# Fitting a minibinder to a pRiA4b Orf3-like protein

The surface this binder covers runs across several β-strands, the loops beside them and a long C-terminal tail. It belongs to our target, a plasmid pRiA4b Orf3-like domain-containing protein from Flavobacteriales. All structures and binding effects here are computed rather than measured, so they may be mistaken.

Target sequence: MIYRIRVVLDFKEDVIRDLEIDQNASFEDLHFTILKHFGLDNKELASFFISDENWTQGEEIFLQNYDENLNQMMMKNISLKSLSTRSMNYLYVYDYLKLWTFFIEIVEESKKILGENYPKKIYEYGSVPNEPPKKTFNSNLKNDDSEFNLDDEDDFLDFY

Starting minibinder, with four helices: MSIAIILYEFMRARLFVLSVARQGSFEPTEDQEAAIKQFRYLVKNYPDNELFQKLKPELIELIKEFGEKFGEEIAKRLEEIIFNR

The two are predicted to dock like this:
Amino acid sequence: MIYRIRVVLDFKEDVIRDLEIDQNASFEDLHFTILKHFGLDNKELASFFISDENWTQGEEIFLQNYDENLNQMMMKNISLKSLSTRSMNYLYVYDYLKLWTFFIEIVEESKKILGENYPKKIYEYGSVPNEPPKKTFNSNLKNDDSEFNLDDEDDFLDFY
Amino acid sequence: MSIAIILYEFMRARLFVLSVARQGSFEPTEDQEAAIKQFRYLVKNYPDNELFQKLKPELIELIKEFGEKFGEEIAKRLEEIIFNR
């Protein structure tokens, strides 16, 4: 079985690539596939985050081991299928300085076509910018509405 | 202090700013709470680190851009949370 994965760049304009990849491929394989189809060099640090339909940042999946004494989920050790029961939505960050950020969704499962090479790009929309996108605040918030619950911050501070 | 750790913690602090904008709430996830605690530790214990001083203006600029969109008072409060001010 293969997954159709929608990869959307966090940018003011729509930049979308849909990929087909074996469900038993690792998150490291997905990492390389994203870089290839967005024209990014494979020279920098990266992370996936388990997310949800609201794009809440959850548990991290690391490209590289920063501390061998910690039990960290590593991209090379984790298949896409193994986490699909937890979530179909992931955040991906490439280059911790430039902060290339992507919204990732497993949108479809289908049968592998005999003789076809995977992974492959099956849909493309928009042009990848030459420079990292300036971060915009195009969120679930309305453009003219800045509703923030400042009381949440008081609870957070009390833990320090 | 390793370069990778400093880059990682700055990434997490910037992701927190973006998460607040996306969710409309300062309520952190458990991972975000841990990230803010670790970032505050760096601010307190390594204020003169060269890479930290080089990257700090980028985080401050992101918070400023947040304030231009959502209001300066909320942005000031976000800065206080991140930098323990």

Each trial makes substitutions in the parent sequence, the best design up to that point. Residues belong to the binder unless marked as the target's.

## Helix 1 and the target's strands

Problem: Would the L15R, L62F variant bind better or worse than the parent sequence?

Solution: Far worse, by prediction, with no reliable binding mode. L15 nestles against target F49, Q57, V93 and L99, while L62, on helix 3, meets target F137. Burying arginine in that mostly greasy patch is plausibly costly, though this trial cannot separate the substitutions.

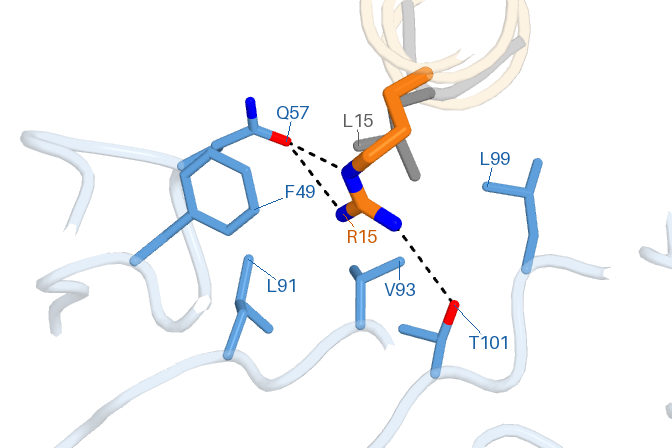
L15R near target F49, V93 and L99, with the old side chain gray, the new one orange and target residues blue. In every panel, a dashed line is a polar contact in that particular model; the discussion ignores those that don't recur across predictions.

Problem: Does Y8F favour binding or disfavour it?

Solution: The prediction disfavours it. Phenylalanine keeps tyrosine's packing against target E60, F62 and Y96 but loses the hydrogen bond to E60. This spot seems to want a polar group.

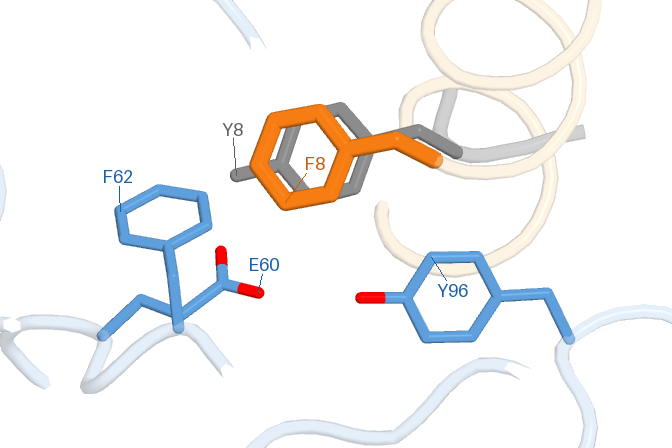
Y8F beside target E60, F62 and Y96.

Problem: Say we engineer in M11I, V17Y, T29H and D31Y. Gain, loss or no real change?

Solution: A large predicted loss, and the binder's placement becomes uncertain. In the parent sequence, M11 lies against target F49, Y96 and L99, and V17 grazes target F137. T29 and D31 hydrogen-bond to the target backbone at Q57 and E59. Any of these could be responsible.

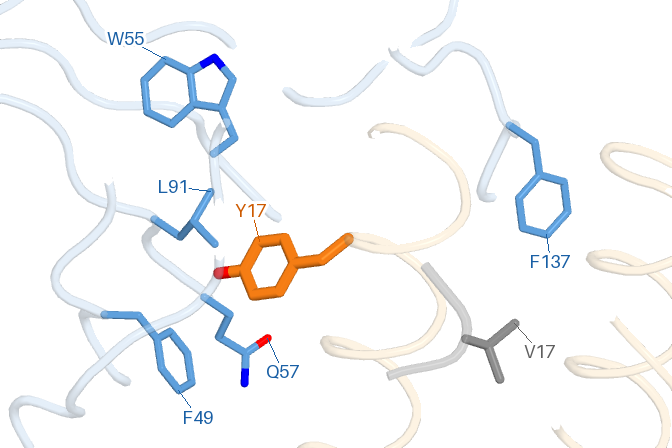
V17Y overlaid on the parent's pose, with target F49, W55 and F137.

## Helix 2 and the target's tail

Problem: Is the V17F, K37Y variant predicted to bind more strongly?

Solution: No, it appears to bind far more weakly, without a convincing pose. K37 rests against target Y160 and hydrogen-bonds to it through backbone. This is another aromatic ring at position 17, so crowding there is possible but unproven.

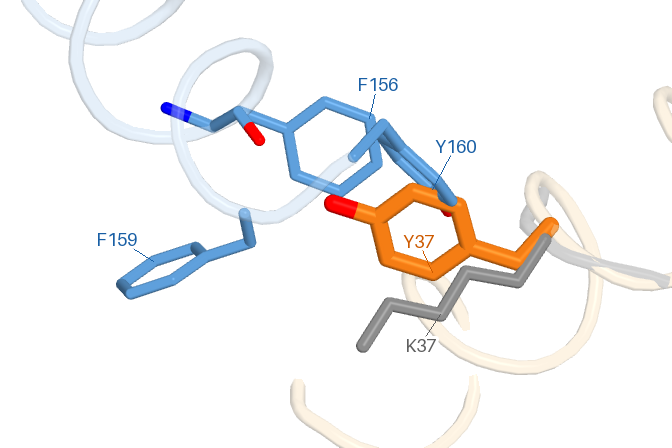
K37Y overlaid on the parent's pose, with target F156, F159 and Y160.

Problem: Would F26W, Q32E, E33D and K69R together bind better or worse?

Solution: Much worse in the model, which cannot settle on a complex. F26, E33 and K69 lean on target F148, F156 and F137 respectively, and Q32 brushes target Q57. The substitutions look conservative, and the contacts do not explain the result.

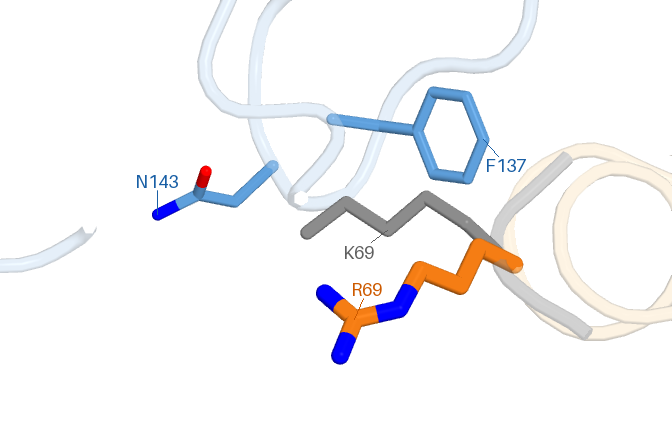
K69R overlaid on the parent's pose, with target F137 and N143.

## Helix 1 and the target's loops

Problem: Does L18K favour binding or disfavour it?

Solution: It strongly favours predicted binding and joins the parent sequence. Leucine simply packs against target K135 and F137. Lysine forms a salt bridge with target D10, hydrogen-bonds to target T101 and touches target T136. Its long, charged side chain apparently reaches polar partners that leucine cannot use. R12 also gains a salt bridge with target E60.

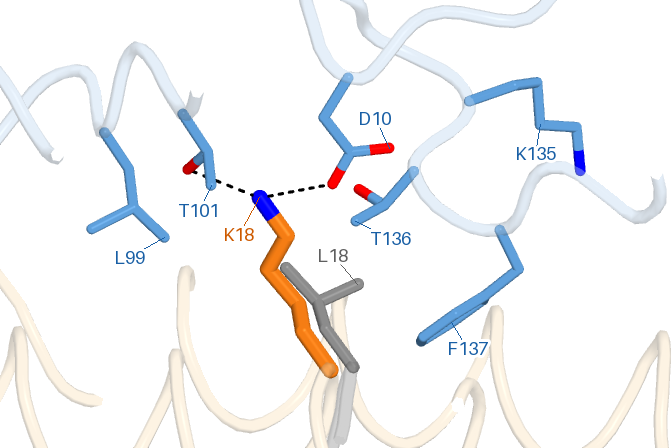
L18K among target D10, T101, T136 and F137.

## Around the target's F137 and beyond

Problem: Say we introduce I5V, F66K, E68Q and R77L. Gain, loss or no real change?

Solution: A heavy loss is predicted, with no trustworthy pose. I5 touches target Y66, and F66 sits against target F137 and F148. E68 and R77 form salt bridges with target K135 and E153. Removing these charges along with an aromatic ring offers several possible causes.

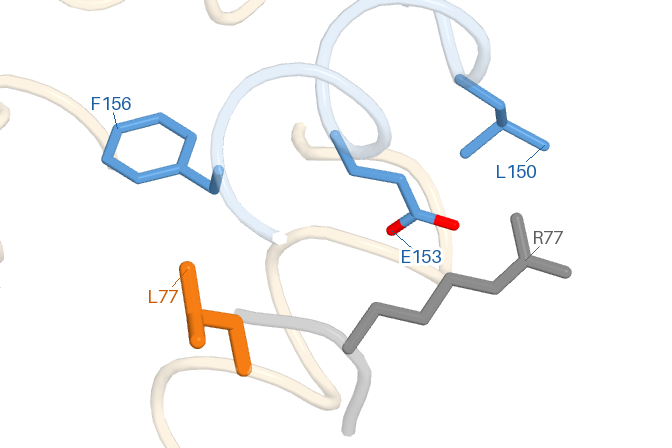
R77L overlaid on the parent's pose, with target L150, E153 and F156.

Problem: Is the L7W, R12D, F70L, N84D variant predicted to bind more strongly?

Solution: No, it appears much weaker, and its position is unresolved. L7 meets target Y96, F70 meets target F137 and F148, and N84 skims target Y160. R12D turns the partner of target E60 into a like charge, a reasonable suspect among the four.

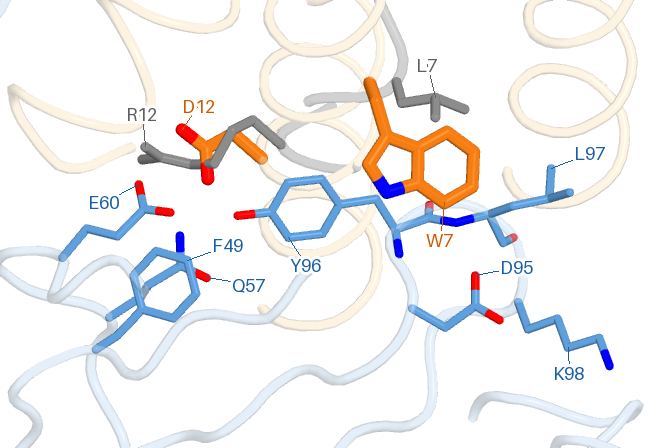
L7W and R12D overlaid on the parent's pose, with target F49, E60 and Y96.

Problem: Would the E33F, F66W variant bind better or worse?

Solution: Far worse, the model suggests, and the binder shifts. E33 had touched target F159, and F66 target F137 and F148, yet neither new ring finds a lasting contact. Extra aromatic bulk may simply not fit.

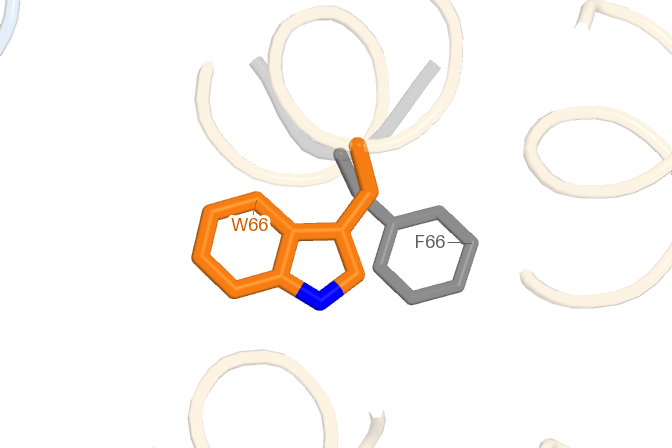
F66W with the old binder overlaid on the new pose, where no target residue is near enough to draw.

Problem: Do T29N, Q32E, K37R and L62E favour binding or disfavour it?

Solution: They heavily disfavour it in the prediction. N29 adds a hydrogen bond to target T56, E32 packs against target Q57, and R37 keeps lysine's contact with target F159. However, E62 puts a charge where leucine met target F137, and R12 loses its salt bridge. Those costs may outweigh the additions.

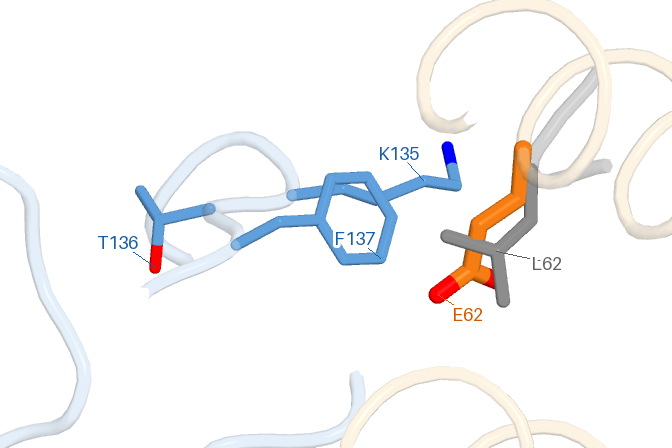
L62E beside target K135, T136 and F137.

Problem: Say we build in D31F, Q32E, L62F and K69Q. Gain, loss or no real change?

Solution: A predicted gain, and all four are carried forward. F31 lies against target G58 and E59, where aspartate made little contact, and E32 settles against target Q57. F62 spans target L99 and F137, while Q69 preserves lysine's hydrogen bond to the F137 backbone. Fuller packing may outweigh losing R12's salt bridge, but no substitution earns sole credit. L62F is evidently tolerable here, which casts more suspicion on L15R earlier.

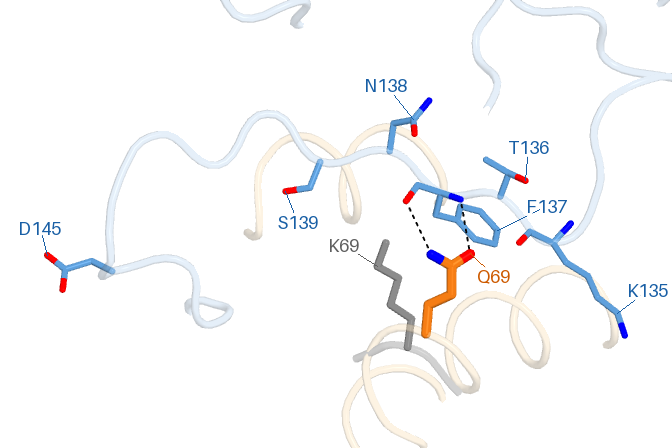
K69Q near target F137, N138 and S139.

Problem: Is the K18Y, V20A variant predicted to bind more strongly?

Solution: No, it appears far weaker. Tyrosine packs along target K135, T136 and F137 but gives up lysine's bonds to target D10 and T101. Alanine loses valine's contact with target F148. Both could contribute, and the result fits a preference for lysine at position 18.

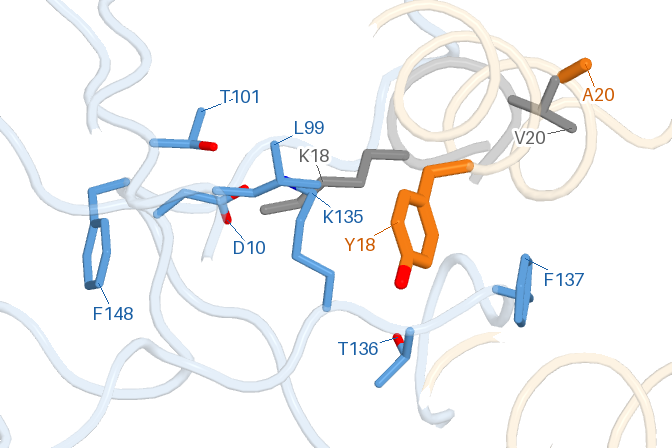
K18Y and V20A with target D10, T101, F137 and F148.

Problem: Would the F66A variant bind better or worse?

Solution: Much worse, as modelled. Alanine still touches target F137 but no longer reaches target F148, and K18 also loses contact with F137. Since the variants carrying lysine or tryptophan here also fare badly, phenylalanine's size and shape seem to suit this spot.

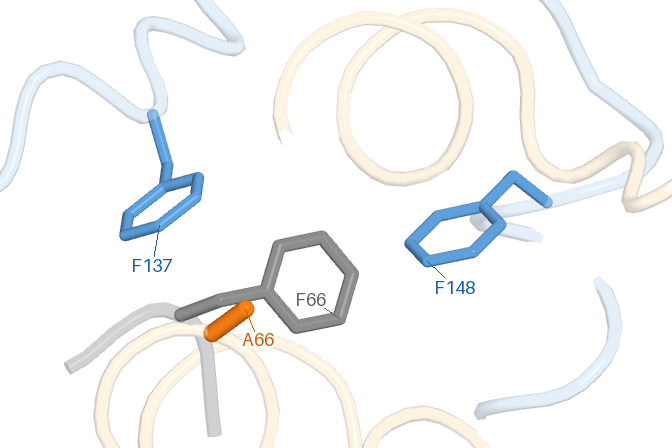
F66A beside target F137 and F148.

## Helix 1 near the target's E60 and Y96

Problem: Do Y8N and R14M favour binding or disfavour it?

Solution: The prediction favours them, and both enter the parent sequence. N8 keeps the hydrogen bond to target E60 and adds others to target Y66 and Y96. M14 gives up arginine's bond to the target L97 backbone but packs against target L99 and K134, and R12 regains its salt bridge. Credit cannot be divided, though together with Y8F this suggests that hydrogen bonding matters more than a ring at position 8.

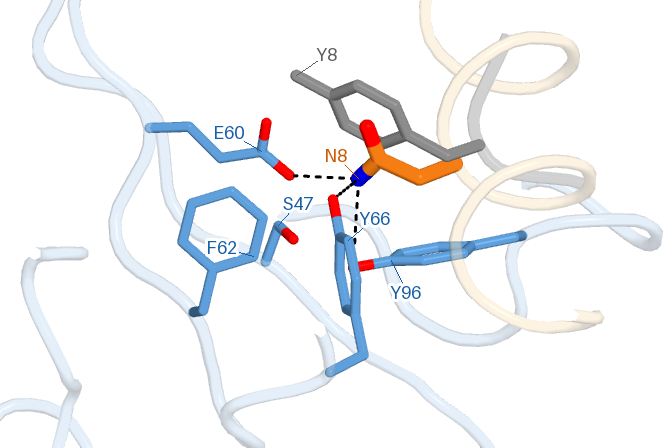
Y8N among target E60, Y66 and Y96.

Problem: Say we make N8Y, M11A, K18P and Q23K. Gain, loss or no real change?

Solution: A large predicted loss, with no dependable pose. The substitutions disturb N8's hydrogen bonds, M11's hydrophobic packing, K18's salt bridge and the residue that bonds to the target N54 backbone. Proline may also distort helix 1.

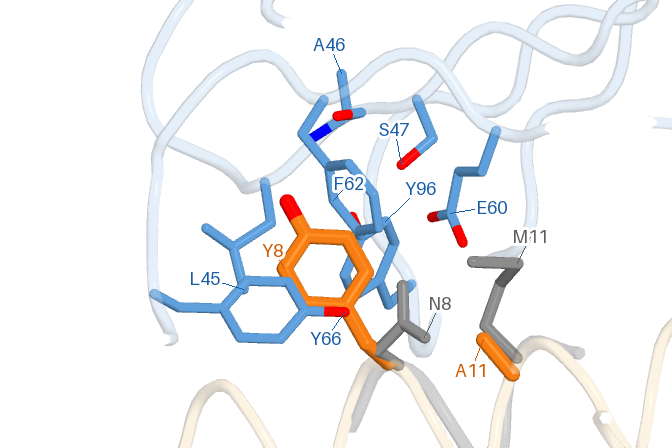
N8Y and M11A overlaid on the parent's pose, with target E60, F62, Y66 and Y96.

## What this target wants

The best design carries Y8N, R14M, L18K, D31F, Q32E, L62F and K69Q. Its modelled interface is confident, and its predicted binding is far better than the starting design's.

Final sequence: MSIAIILNEFMRAMLFVKSVARQGSFEPTEFEEAAIKQFRYLVKNYPDNELFQKLKPELIEFIKEFGEQFGEEIAKRLEEIIFNR

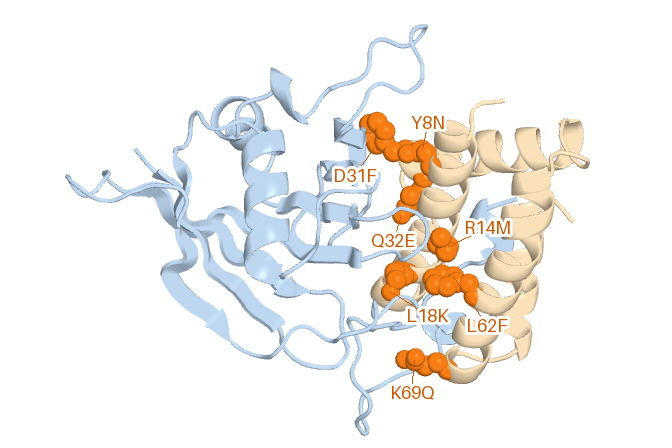
The final complex, with the target pale blue, the binder pale orange and side chains that differ from the start as orange spheres.

The predictions favour a helix 1 that combines grease with well-placed polar groups. M11 and L15 cover the hydrophobic patch around target F49 and V93. Position 8 suits a hydrogen-bonding side chain facing target E60, R12 offers that same glutamate a positive charge, and K18 pairs with target D10.

On helix 3, they favour hydrophobic packing around target F137, supplied by F62, F66 and F70. The clearest evidence concerns positions 8, 18 and 66, each tested alone. Avoid removing the hydrogen-bonding group at 8 or trimming F66. More tentatively, avoid charges at 15, 62 and 66, an acid at 12, aromatic rings at 17, and replacing K18.